Q: Which surface of the target does this nanobody cover?

A: It lies across the strands of ribosome-binding factor A from Enterobacterales and reaches neighbouring helices, a surface mixing aromatic and aliphatic side chains with lysines. All structures here are computed, and every binding outcome is inferred from them rather than measured.

Q: The target sequence is: MVDYLYRQLKIANELKRQISNILQQNISDPRINKFITVTDLLILKDLSFAKIFIMLPYKEEISNNLKETIHYLNNTTGYIRYILKKRILLHNIPKLIFYPDFSLERGRYISNIIKNILKKNM

The starting nanobody is: EVKLVESGGGLVQPGGSLRLSCAASGFTFSRYFMGWYRQTPGKQRDLVADIPPGDGEIYGDSVKGRFTISRDNTKNTVYLQMNSLKPEDTAVYYCAAFDYRSFVFDYWGQGTQVTVSS

Predicted starting complex, target first:
């Protein structure tokens, strides 16, 4: 079990690095923000799917640009997998699913905890 | 104990509709991504639909416009409304739950058979 999880983490880290590079260097649509950040990548145990979490600069996330970017990326997974096949020595490249990073929701949660502490002390 | 229980599968004619339900227990439902995946024999499991804790439902290309995922956090249930069904939609449909930040485990139901046949 431990060796299995370590192997998954090594594959996930390599995919994360390569996908980050592809998003910066191989995506040419001018409507898509070039400062896409891959914040995490998780791979299922059977290597069938990789879940990629992305974020945009704070201003862009408010403007619904993140939803459009996620939609675009999820429609370009075949192209991304084609590039990955050339760069990575995996028997099968997992199917890719892009998600928004929920870091803003975590920050809001922490902020609400801090606000409640401050109100209680006041 | 985590449990995901699918229901609503069955035999339907092409062009017909089905509604799948997945009742969940044993975890904080509102924090999890919930999704539907399908698998035909000899092929890899494929994404049908995924619904995050917030906005941003995601659909597989082959089901866009025909299927709708929804969730009811008060009933700890996720649904898949399947319209305009095609023979290609024949598969075992699995409910899945995924915690974005736990990095621990995907949870999967036992699956429900959907068969679209004339």
């Amino acid at each position: 079990m431990v060796d299995y999880l370590y192997r998954q983490l090594k594959i996930a880290n390599e995919l994360k690095r390569q996908i980050s590079n592809i998003l910066q260097q191989n995506i040419s649509d001018p409507r898509i923000n070039k400062f896409i950040t891959v914040t995490d990548l998780l791979i299922l145990k059977d290597l069938s799917f990789a879940k990629i979490f992305i974020m945009l600069p704070y201003k862009e996330e408010i403007s619904n640009n993140l939803k459009e970017t996620i939609h675009y990326l999820n429609n370009t997974t075949g192209y991304i997998r084609y590039i990955l096949k050339k760069r990575i020595l995996l028997h099968n490249i997992p199917k890719l699913i892009f998600y928004p990073d929920f870091s803003l929701e975590r920050g809001r949660y922490i902020s609400n905890i801090i606000k409640n502490i401050l109100k209680k002390n006041m | 104990e985590v449990k995901l229980v699918e229901s609503g599968g069955g035999l339907v004619q092409p062009g017909g509709s089905l509604r799948l339900s997945c009742a969940a227990s044993g975890f904080t439902f509102s924090r999890y991504f919930m999704g539907w995946y399908r698998q035909t024999p000899g092929k890899q499991r494929d994404l049908v639909a995924d619904i995050p804790p917030g906005d941003g439902e995601i659909y597989g290309d082959s089901v866009k416009g025909r299927f709708t995922i929804s969730r009811d956090n008060t009933k700890n249930t996720v649904y898949l409304q399947m319209n305009s069904l095609k023979p290609e939609d024949t598969a075992v449909y699995y409910c899945a739950a995924f915690d974005y930040r736990s990095f621990v485990f995907d949870y999967w139901g036992q699956g429900t058979q959907v068969t679209v046949s004339s």

Numbering runs sequentially along each chain, without an antibody scheme. What does the swap F103L do in the binder's CDR3?

A: It is predicted to be tolerated, and the parent sequence stays as it is. Leucine keeps the phenylalanine's contact with target L42 and adds L9. Elsewhere, binder I58 loses target I97, and binder K64 loses its hydrogen bond to target N75.

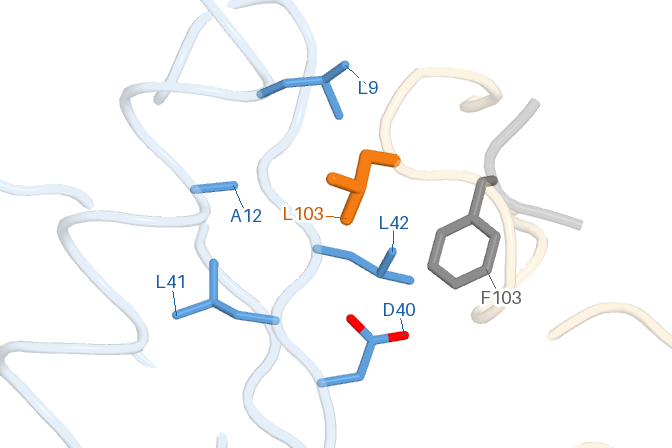
F103L near target L9 and L42, with the old side chain gray, the new one orange and target residues blue. The close-ups each come from a single predicted structure, whose polar contacts are dashed; a bond that most other predictions lack is treated as absent in the text.

Q: What about F98G, also in CDR3?

A: Predicted affinity falls. The ring rests against target L42 and K51, and with glycine the binder cannot be placed reliably. Lost packing and a looser backbone are both plausible causes.

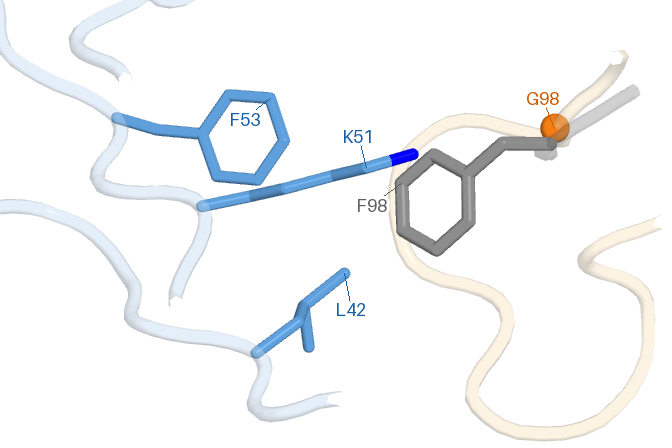
F98G beside target L42, K51 and F53.

Q: And F33T in CDR1?

A: This mutant is predicted to bind worse. Binder F33 sits among target F53, Y99 and F102, and threonine is probably too short and polar for that aromatic cluster. The mutant's own placement is uncertain.

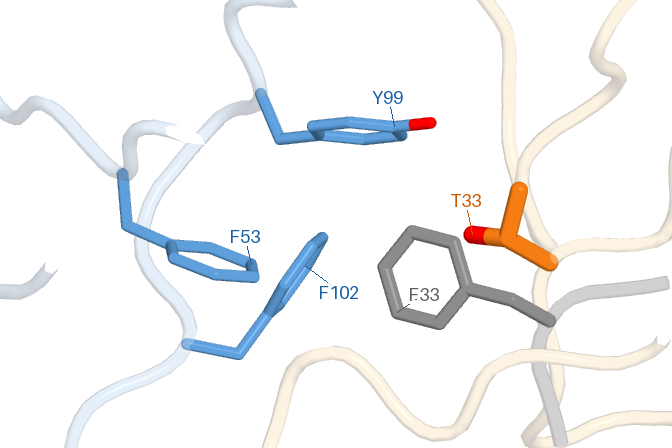
F33T among target F53, Y99 and F102.

Q: How does D50W in CDR2 fare?

A: It is predicted to impair binding. The aspartate forms a salt bridge with target K51, and both hydrogen-bonds to and leans against Y99. Tryptophan replaces that charge with bulk, which may be why no dependable complex emerges.

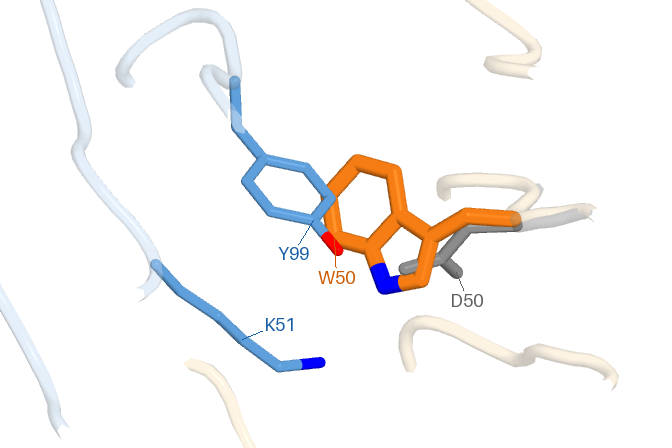
D50W laid onto the parent's pose, with target K51 and Y99.

Q: What happens with F33M?

A: Predicted affinity rises, and this mutant becomes the parent sequence. Methionine keeps target F53 and Y99 while trading F102 for K51; its long, flexible, nonpolar chain may fit better than a rigid ring. Binder D106 also gains hydrogen bonds with target K45, and binder R101 no longer sits near the like-charged target R106, though the bond from binder K64 to target N75 goes.

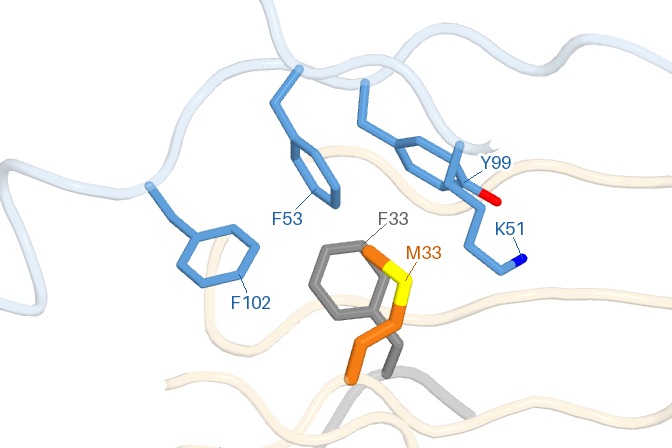
F33M with target K51, F53, Y99 and F102.

Q: What does D55G do in CDR2?

A: Predicted affinity holds steady, so the swap is not kept. Although D55 pairs with target K67 in the starting design, in this parent it only grazes P100. Glycine makes no lasting contact, but there seems little to lose.

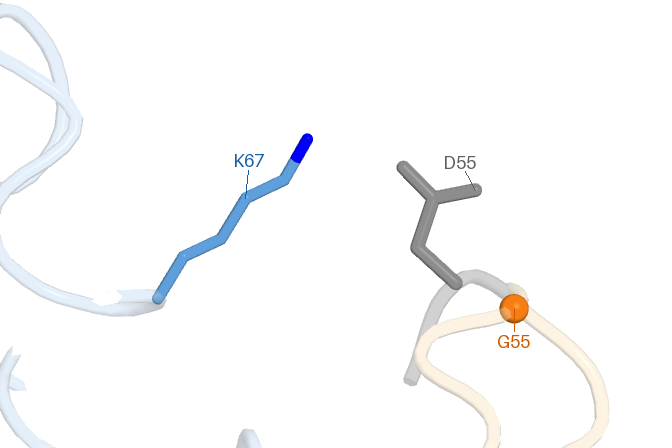
D55G near target K67.

Q: And G56F, next door?

A: It is predicted to improve binding and joins the parent sequence. Glycine merely brushes target Y99 and P100, whereas phenylalanine settles against K67, I70 and P100, probably burying nonpolar surface that includes the lysine's hydrocarbon stem. Binder P52 also gains contact with target Y99.

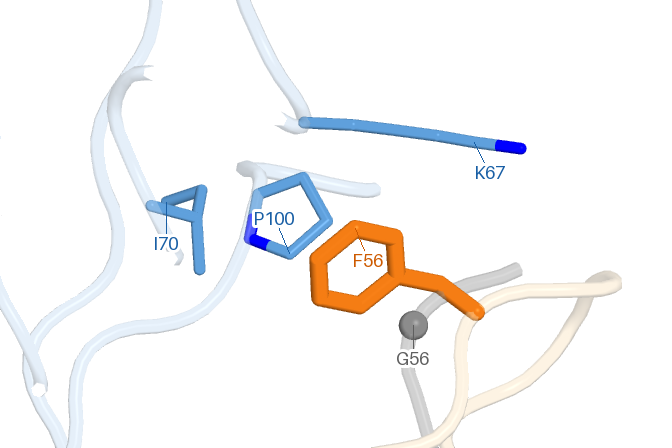
G56F beside target K67, I70 and P100.

Q: What about I58S in the same loop?

A: That swap is predicted to be damaging. Isoleucine covers target I97 and Y99, while the small, polar serine hardly reaches Y99, and binder P52 loses its contact with that tyrosine. This strand appears to favor hydrophobic cover.

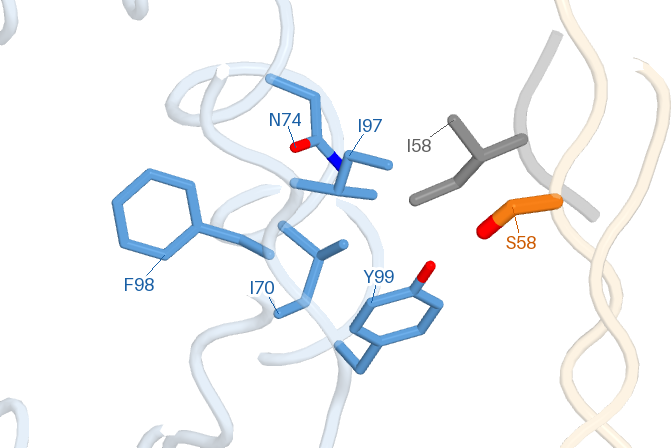
I58S with target I97, Y99 and nearby residues.

Q: How does F56K compare with the parent sequence?

A: Predicted affinity falls sharply. The ring's contacts with target K67, I70 and P100 vanish, and lysine finds no stable partner. A positive charge near K67 may add repulsion to the lost packing.

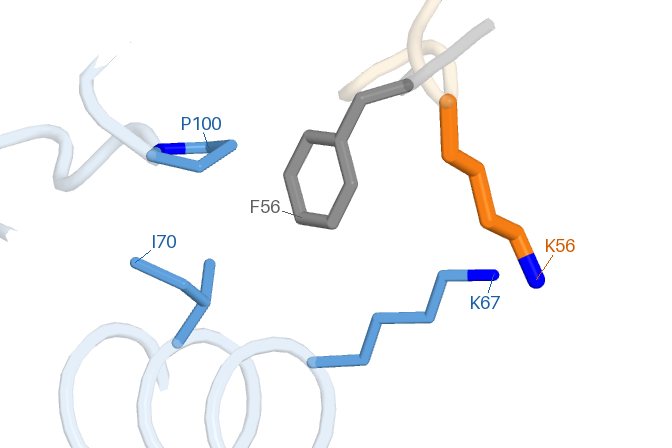
F56K beside target K67, I70 and P100.

Q: What does R31K do in CDR1?

A: It is predicted to be tolerated but is not carried forward. Arginine lies close to the similarly charged target R106, while lysine has no persistent contact. Binder Y100 also loses target F102, perhaps offsetting any relief from repulsion.

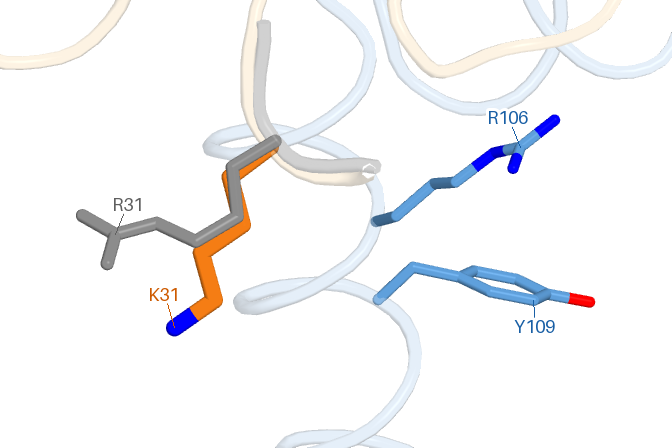
R31K near target R106 and Y109.

Q: And its neighbour, S30W?

A: The mutant is predicted to bind about as well, so serine stays. Tryptophan reaches target R106, Y109 and I110, where serine has no regular partner, and binder F103 picks up target L9. The contacts do not explain why this extra packing brings no gain.

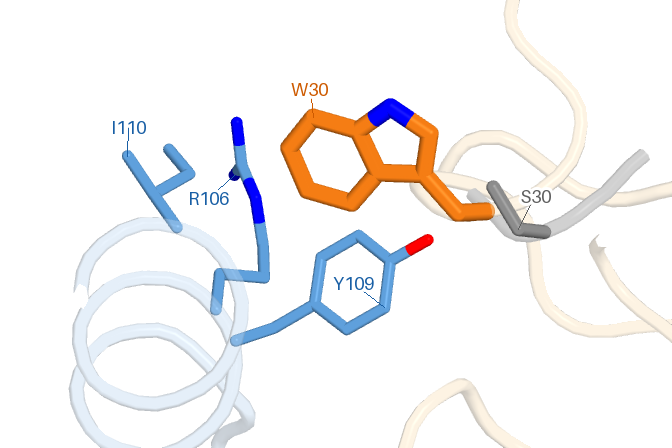
S30W with target R106, Y109 and I110.

Q: Back in CDR3, what comes of Y100M?

A: It is predicted to be advantageous and enters the parent sequence. Tyrosine touches target F53 and F102, and methionine retains only F53. A flexible chain might sit more comfortably there, but the contacts alone do not account for the gain.

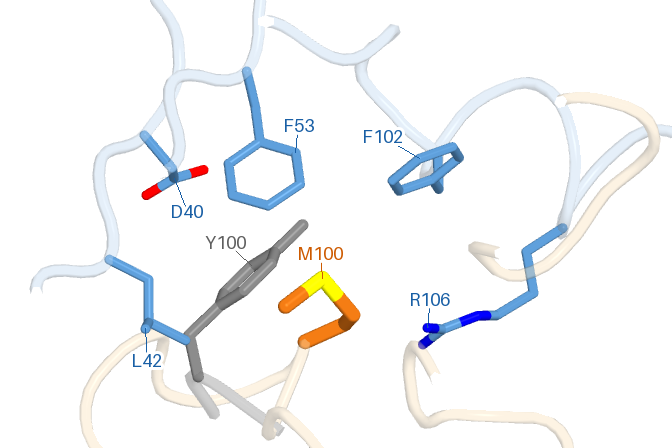
Y100M with target F53, F102 and surrounding residues.

Q: What happens with F103G?

A: Predicted affinity falls. In this parent the ring lies against target D40, L42 and F53. Glycine holds none of them, presumably leaving that patch uncovered.

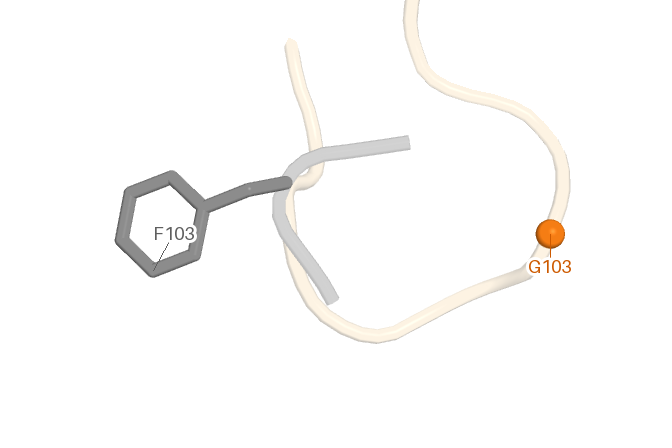
F103G, with the old binder laid onto the new pose and no target residue close enough to draw.

Q: And F103T?

A: It is predicted to bind worse than the parent sequence. Threonine touches target L9 instead of D40, L42 and F53, while binder V104 gains target L5 but loses its backbone hydrogen bond to Q8. Since leucine keeps L42 and is tolerated in the starting design, position 103 seems to need a sizeable hydrophobic group.

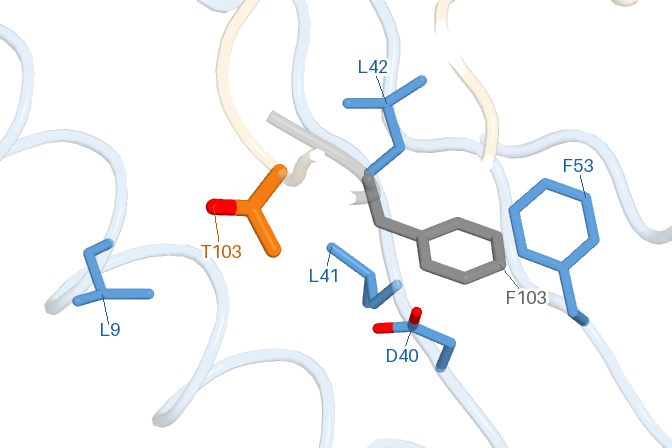
F103T near target L9, D40, L42 and F53.

Q: What does D50F do in CDR2?

A: It is predicted to impair binding severely, and no trustworthy arrangement of the complex results. Phenylalanine can supply neither the salt bridge to target K51 nor the hydrogen bond to Y99, which likely explains the loss.

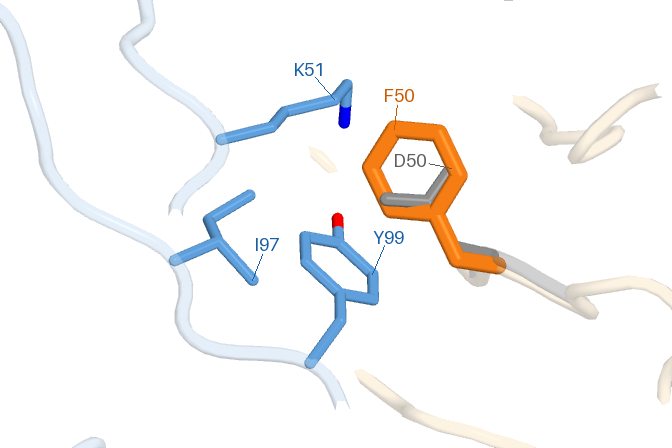
D50F laid onto the parent's pose, with target K51, I97 and Y99.

Q: How about D50Y?

A: This mutant is predicted to bind far worse, again with an uncertain placement. Tyrosine's hydroxyl apparently cannot stand in for the carboxylate at target K51 and Y99. All three replacements here are both bulky and neutral, so the effects of size and charge cannot be separated.

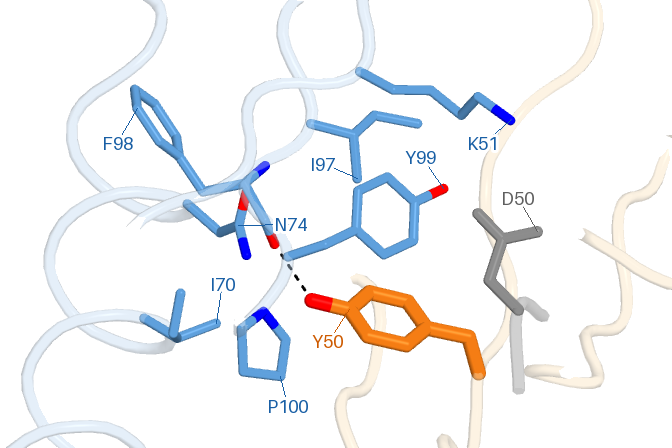
D50Y with target K51, I97, Y99 and nearby residues.

Q: And R31Y in CDR1?

A: Predicted affinity is essentially unchanged, and arginine stays. Either side chain only skims target R106, which suggests a position at the rim of the interface.

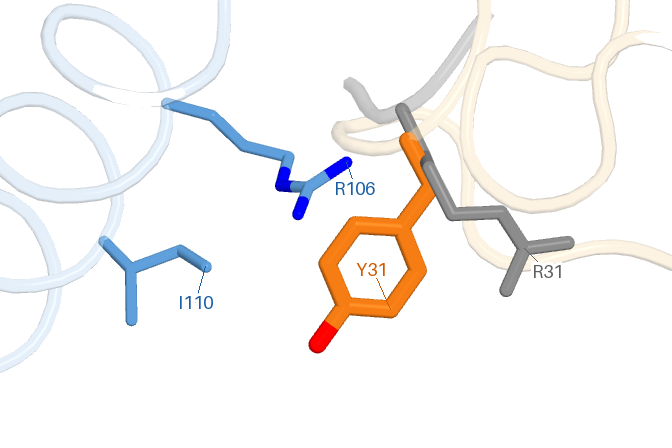
R31Y near target R106 and I110.

Q: Which design comes out best overall?

A: The one carrying F33M, G56F and Y100M, which has a confidently modelled interface and is predicted to bind far better than the start. Its sequence is: EVKLVESGGGLVQPGGSLRLSCAASGFTFSRYMMGWYRQTPGKQRDLVADIPPGDFEIYGDSVKGRFTISRDNTKNTVYLQMNSLKPEDTAVYYCAAFDMRSFVFDYWGQGTQVTVSS

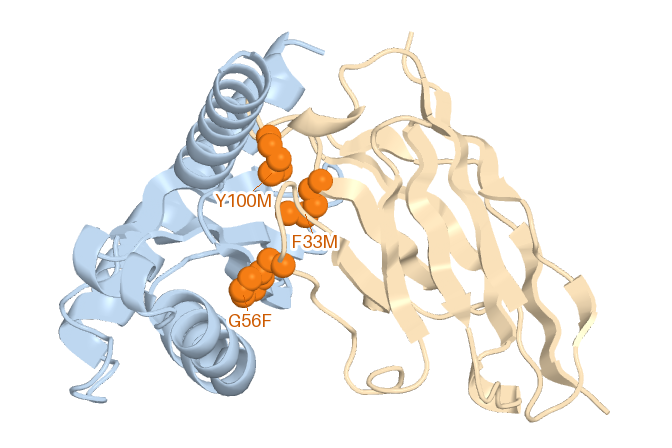
The whole final complex, with the target pale blue, the binder pale orange and side chains that differ from the start as orange spheres.

Q: What does this target want from a binder?

A: The predictions favor hydrophobic cover of the strands around a small, charged anchor, binder D50, which pairs with target K51 and Y99. They favor binder methionines at 33 and 100 against target F53, phenylalanine at 56 against target K67, I70 and P100, and isoleucine at 58 over target I97 and Y99. Large nonpolar side chains at binder 98 and 103 cover target L42. The binder's framework residues Y37, D46, L47 and W108 also make contact, as do V104 and D106 in CDR3, though no swap tests them.

The predictions disfavor aromatics at binder 50, lysine at 56, and small side chains at 33, 58, 98 or 103. The swaps at 30, 31 and 55 change little, so added contact at the rim does not by itself raise predicted affinity.